# A nanobody against a cytochrome P450 from Allacma fusca

Target cytochrome P450 sequence: MIPKEILSTNSNDAGKIDGGESVGKEKMKLLDLMIREQQRDNQDLLAHETVASGTTFAIFLLASNPEEQAKVQFELDSVFGEDRSRDIQPSDLPKPKYLECCFKETLRLYPPAPVMFRSIEKDLQLDEKVTIPSGIQVVISPWVTHRIPEIFPEPEKFDPTRFMPENCIERHPYAFIPFSAGPRNCMGQKIAIVKAKIILAHIFRNFTVELDSPAETMVPIGDMILYPKGGLKIKLKQR

Starting nanobody (VHH) sequence: EVQLVESGGGLVQAGGSLRLSCVASGIESLSIYTAWYRQPPGNERDWVATIIGKTPFYADSVKGRFTVSRDNAKNTLYLQMNSLEPEDTATYYCWDHRRNIWGQGTLVTVSS

Computed backbone of the complex, before any changes:
């Protein structure tokens, strides 16, 4: 994934990318790669983009909410102690529960796939009065669903406590669908959360993060995967 | 120069109460994330309580007996210690996360 062979004409991460294209063109090429790899290893490509989108917005939200960032740092200090060189072990992964709540709340506010399309291949009876005919494309929007005030009071507020276990008990299973609905995404979702926890734990163990611009200037955009328009500019202060 | 100065320690009988203060000087405000630690005689420094903004956190050994609070106007962190036990005997330190600085400590001795 990160390896690159990727071979391929695109940027990033794990490997070498062919071509010297601009940032905008690199995003378009990455999207083309995801489409081409759909038959081969679609879960890994989607998880990569999902983790990148989610961790970017988590950094934005924690930088925008210094008290919440401090709570994450307090949790990480409790788990890892003051030794910043200590590697994250598999036994540590379940311990940063507040960090996981912050990541889930990030995904509520900025779902990586804010809009999904489903083609209806045969008539679908919704209830006694409504049937969706075959041949129609249905739009499902996690962006909208995640902001229903009856489910998520004060829906624009960044509140990680929504995802404490005691606060999830009566929530409808489809109220929170940041990656997709249905059982096919269960394993990919778990892997994405673990990867995000590792990345975010490394960042917030070592740095206090501040925004370089007012939070109000961030504009989430994207057709397939959500990202901050123009990238996210931050300042890091070593802990 | 920035300094944290603890006060309010002393000798108290078991079951008694003390209120510790930590005053910050040389800065406009304590950081959002501040804490109390203690070092029992001959032992390592132990975490006691943290306050982040207005949200407190406590070590299990002190829950229900100690209350951490802050007064931003006075630039002061407090620790109200009730129902003191001899095991609470220690030098108490305050800590400021942003600047990673410690006070010099205030001794609390709880006699039986």

The site centered on a target helix running through Pro66 to Asp77. Its Phe74 was surrounded by the binder's Tyr33, Trp47, Thr50, Ile52 and Phe57, while the binder's CDR3 loop lay near the target's C-terminal Lys237 and Arg239. All structures and binding effects here are model predictions, and experiments might show something different.

## CDR3 at the target's C-terminus

The first mutant, H97Y, replaced a CDR3 histidine that hydrogen-bonded to and rested against the target's Arg239. In the prediction, it appeared to impair binding severely relative to the starting design. No reliable pose emerged, so contacts could not explain the loss, though tyrosine may have been too bulky here.

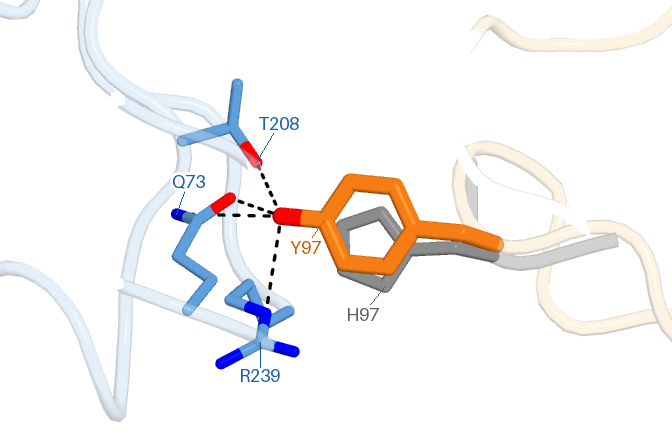
H97Y is shown with the old side chain in gray, the new one in orange, and target residues Gln73, Thr208 and Arg239 in blue. Each close-up shows one of several predicted models, with close polar atoms joined by dashes; only those that persist from model to model count as bonds in the text.

## CDR1 and CDR2 along the helix

Y33F removed the hydroxyl from CDR1's Tyr33, which lay against the target's Ala70, Gln73 and Phe74 and hydrogen-bonded to Asp77. Its computed binding fell far below the running best. The model could not place this mutant with confidence. Since phenylalanine keeps the ring, the hydroxyl's bond to Asp77 probably mattered.

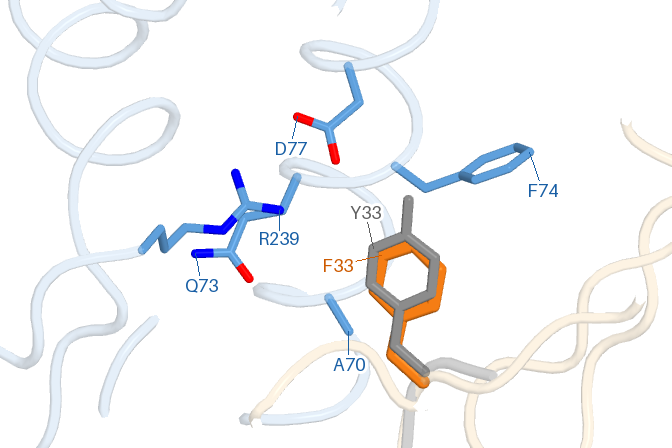
Y33F is shown with target residues Ala70, Gln73, Phe74, Asp77 and Arg239.

G53L added a side chain to a CDR2 glycine that only grazed the target's Glu67. In predicted binding, the advantage went to the running best. Leu53 packed against Glu67, but the binder's Ile32 lost its own contact there, suggesting that the added bulk displaced a more useful interaction.

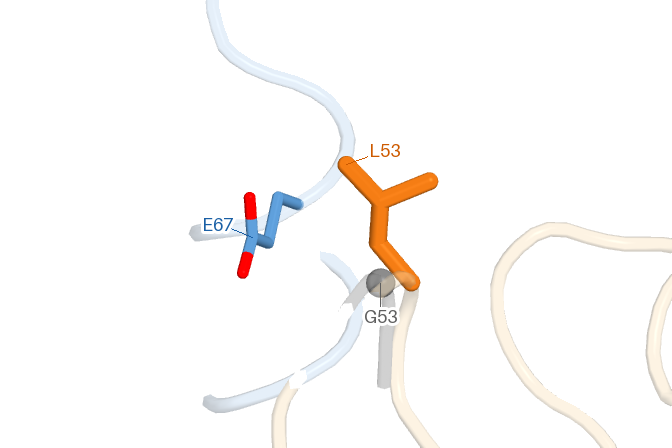
G53L is shown beside the target's Glu67.

Y33M put a flexible thioether in place of the tyrosine that touched the target's Ala70, Gln73, Phe74 and Asp77. With this swap, the nanobody ended up a weaker predicted binder. Met33 kept only the Phe74 contact, and the binder's His97 stopped packing against the target's Arg239. Methionine apparently supplied some hydrophobic surface without replacing the broad ring or its hydrogen bond.

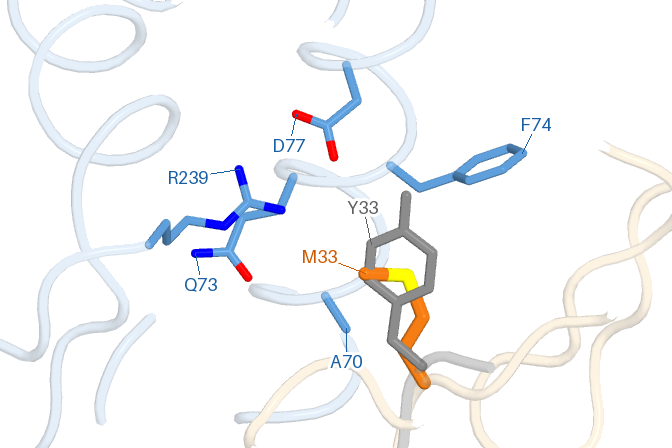
Y33M is shown among target residues Ala70, Gln73, Phe74, Asp77 and Arg239.

## CDR3 beside the strands

R98Y changed a CDR3 arginine whose positive charge sat close to that of the target's Lys237. The outcome was a predicted gain in binding, and this mutant became the running best. Tyr98 packed against the target's Thr208 and Lys237, hydrogen-bonded to Glu210 and made a backbone hydrogen bond with Lys237. Relief of repulsion and the new contacts probably both helped, though their shares could not be separated.

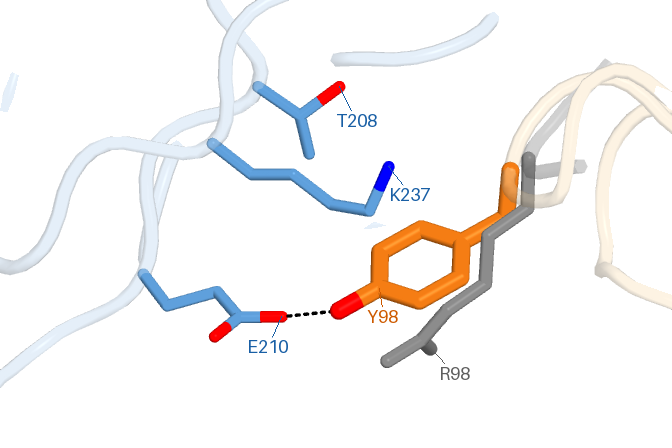
R98Y is shown with target residues Thr208, Glu210 and Lys237.

## The aromatic residues around Phe74

With R98Y carried forward, Y33W enlarged the ring that lay along the target helix and bonded to Asp77. Its modelled effect on binding was strongly detrimental. No dependable pose was found. The indole may have been too large, or unable to put its hydrogen-bond donor where the hydroxyl had been.

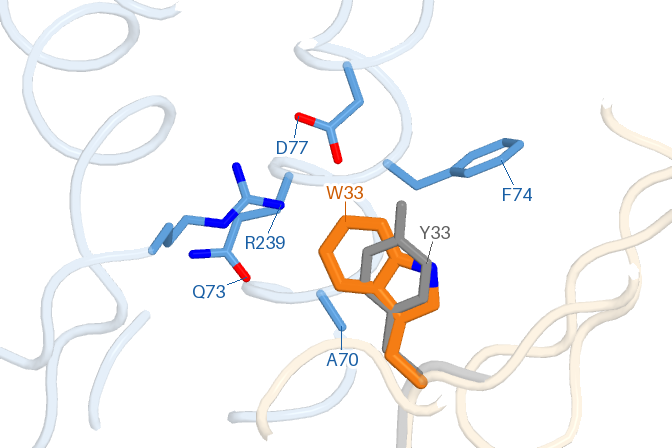
Y33W is laid onto the earlier design's pose, with target residues Ala70, Gln73, Phe74, Asp77 and Arg239.

F57L exchanged the CDR2 phenylalanine resting on the target's Phe74 for a smaller, aliphatic residue. The change appeared to weaken predicted binding greatly. The binder's placement became uncertain, leaving no contacts to interpret, but hydrophobicity alone may have been a poor substitute for packing between aromatic rings.

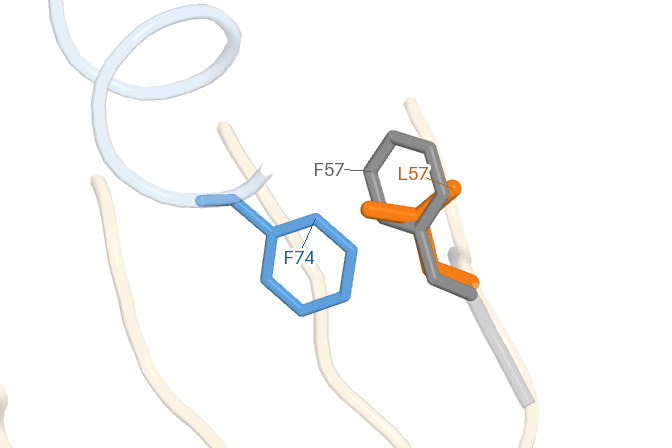
F57L is shown beside the target's Phe74.

## The contact with Arg239

H97E introduced a negative charge where the binder's histidine had packed against and hydrogen-bonded to the target's Arg239. Computed binding placed it above the running best, so R98Y/H97E was carried forward. Glu97 formed a salt bridge with Arg239. A carboxylate probably complemented the positive guanidinium better than either histidine or tyrosine could.

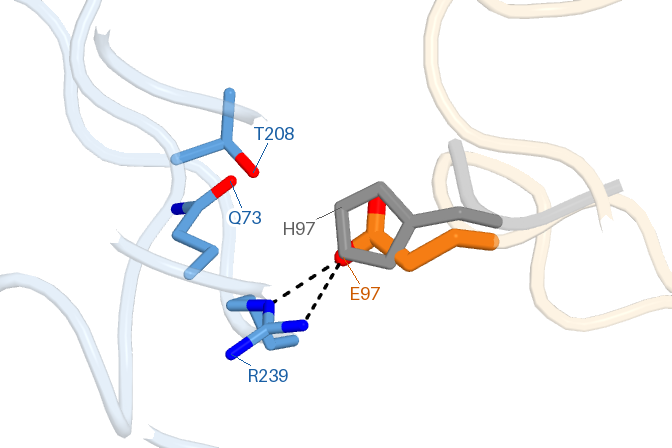
H97E is shown with target residues Gln73, Thr208 and Arg239.

## The helix face and its edge

Y33K placed a positive side chain where the binder's tyrosine covered the target's Ala70, Gln73 and Phe74 and bonded to Asp77. The predicted advantage lay with the running best, by a wide margin. Lysine could in principle pair with Asp77, but the model settled on no trustworthy pose. Charge seemingly could not replace a ring holding a hydroxyl in position.

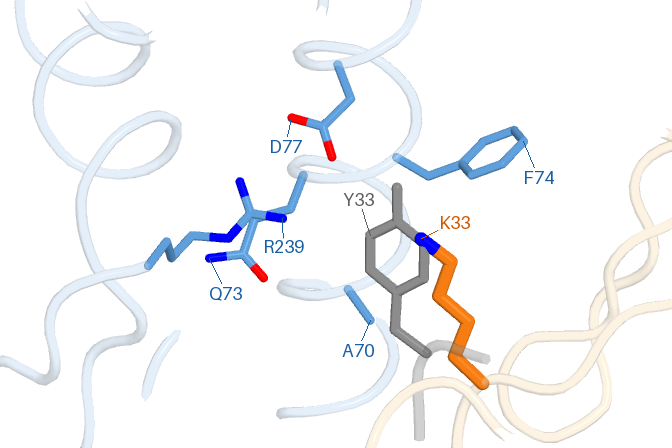
Y33K is shown with target residues Ala70, Gln73, Phe74, Asp77 and Arg239.

G53Y put a large ring on the CDR2 glycine that had brushed the target's Glu67. The nanobody ended up a much weaker binder in the model. It adopted a different pose, with Tyr53 against the target's Glu26, Leu30 and His202 and hydrogen-bonded to Glu26, including its backbone. As with leucine, the original interface seemed to accommodate bulk here poorly.

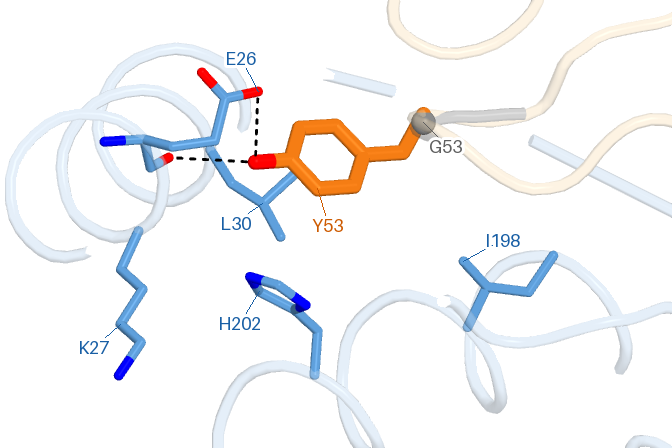
G53Y is shown with the old binder laid onto the new pose, near target residues Glu26, Lys27, Leu30, Ile198 and His202.

Y33F was tried again, now on R98Y/H97E, removing the hydroxyl that bonded to the target's Asp77. The outcome was a large predicted loss of binding. Again the pose was unresolved, suggesting that the new CDR3 contacts could not compensate for the missing hydroxyl.

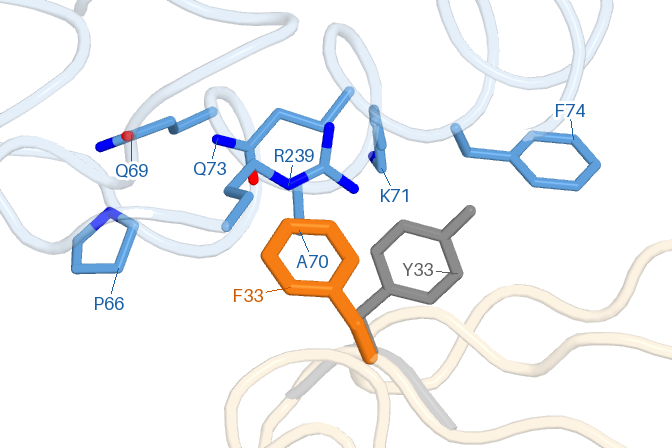
Y33F is laid onto the earlier design's pose, with target residues including Ala70, Gln73 and Phe74.

## The CDR3 salt bridge

E97D shortened the binder's acidic side chain that paired with the target's Arg239. Its predicted effect on binding was about neutral, and the running best kept Glu97. Asp97 preserved the salt bridge but sat near the target's similarly charged Asp77, while the binder's Ile52 gained contact with the target's Glu67. These effects may have offset each other, with charge mattering more than length.

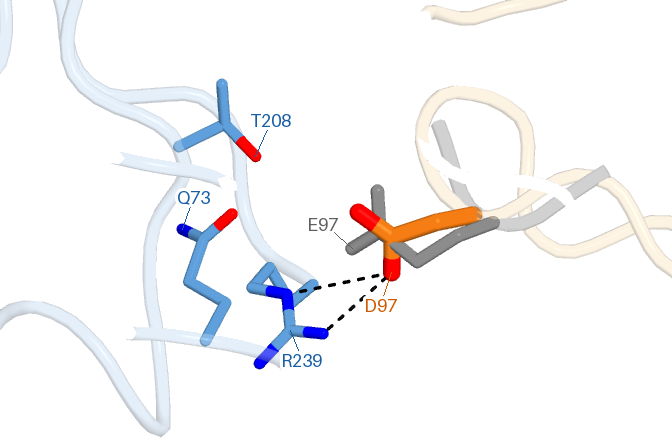
E97D is shown with target residues Gln73, Thr208 and Arg239.

## The center of the helix patch

T50D put a charge on the CDR2 position where threonine touched the target's Phe74. It appeared to impair binding in the prediction. The binder moved to another pose, where Asp50 formed a salt bridge with the target's Lys195. Burying a carboxylate against Phe74 was probably costly, and the new pairing apparently did not make up for leaving the original pose.

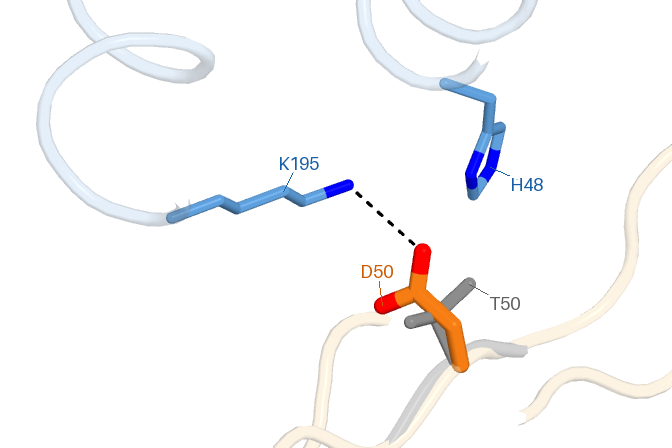
T50D is shown with the old binder laid onto the new pose, near target residues His48 and Lys195.

Y33I substituted a branched aliphatic residue for the tyrosine contacting the target's Ala70, Gln73, Phe74 and Asp77. Its computed binding came out far below the running best. No convincing pose was obtained. Isoleucine lacked both ring and hydroxyl, but so did methionine, and the contacts did not explain why methionine had been the least damaging replacement.

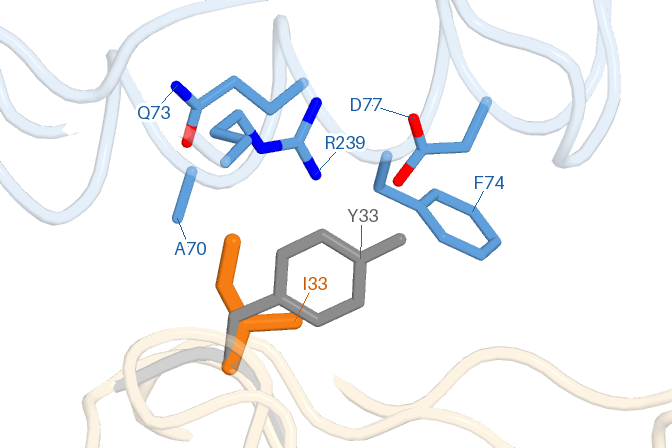
Y33I is laid onto the earlier design's pose, with target residues Ala70, Gln73, Phe74, Asp77 and Arg239.

## The whole interface

The best design overall was R98Y/H97E, which was predicted to bind better than the start, with moderate confidence in its modelled interface.

Final sequence: EVQLVESGGGLVQAGGSLRLSCVASGIESLSIYTAWYRQPPGNERDWVATIIGKTPFYADSVKGRFTVSRDNAKNTLYLQMNSLEPEDTATYYCWDEYRNIWGQGTLVTVSS

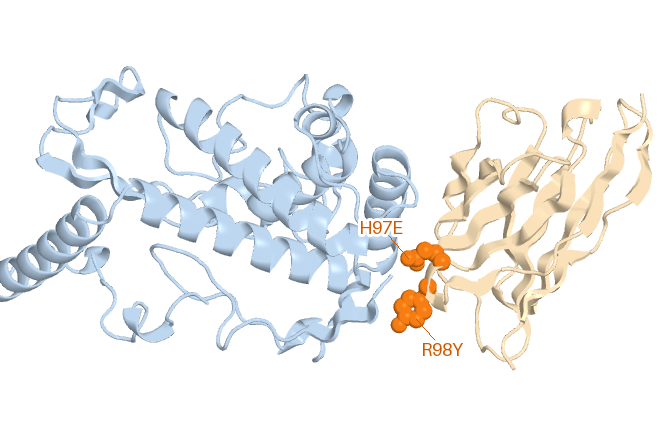
The final complex is shown with the target in pale blue, the binder in pale orange, and the R98Y/H97E side chains as orange spheres.

The predictions favored an uncharged, largely aromatic surface around the target's Phe74. On the binder, that meant tyrosine at position 33, packing along the helix and bonding to the target's Asp77, with phenylalanine at 57 and threonine at 50. The binder's Ile32, Trp47 and Ile52 also packed against the helix but were never varied. In CDR3, the predictions favored either acidic residue at 97, facing the target's Arg239, and tyrosine at 98, against the target's Thr208, Glu210 and Lys237.

They disfavored replacing the binder's Tyr33, even conservatively, adding bulk at Gly53, or using leucine at 57, aspartate at 50 or tyrosine at 97. They also argued against leaving a positive charge at 98, beside the target's Lys237.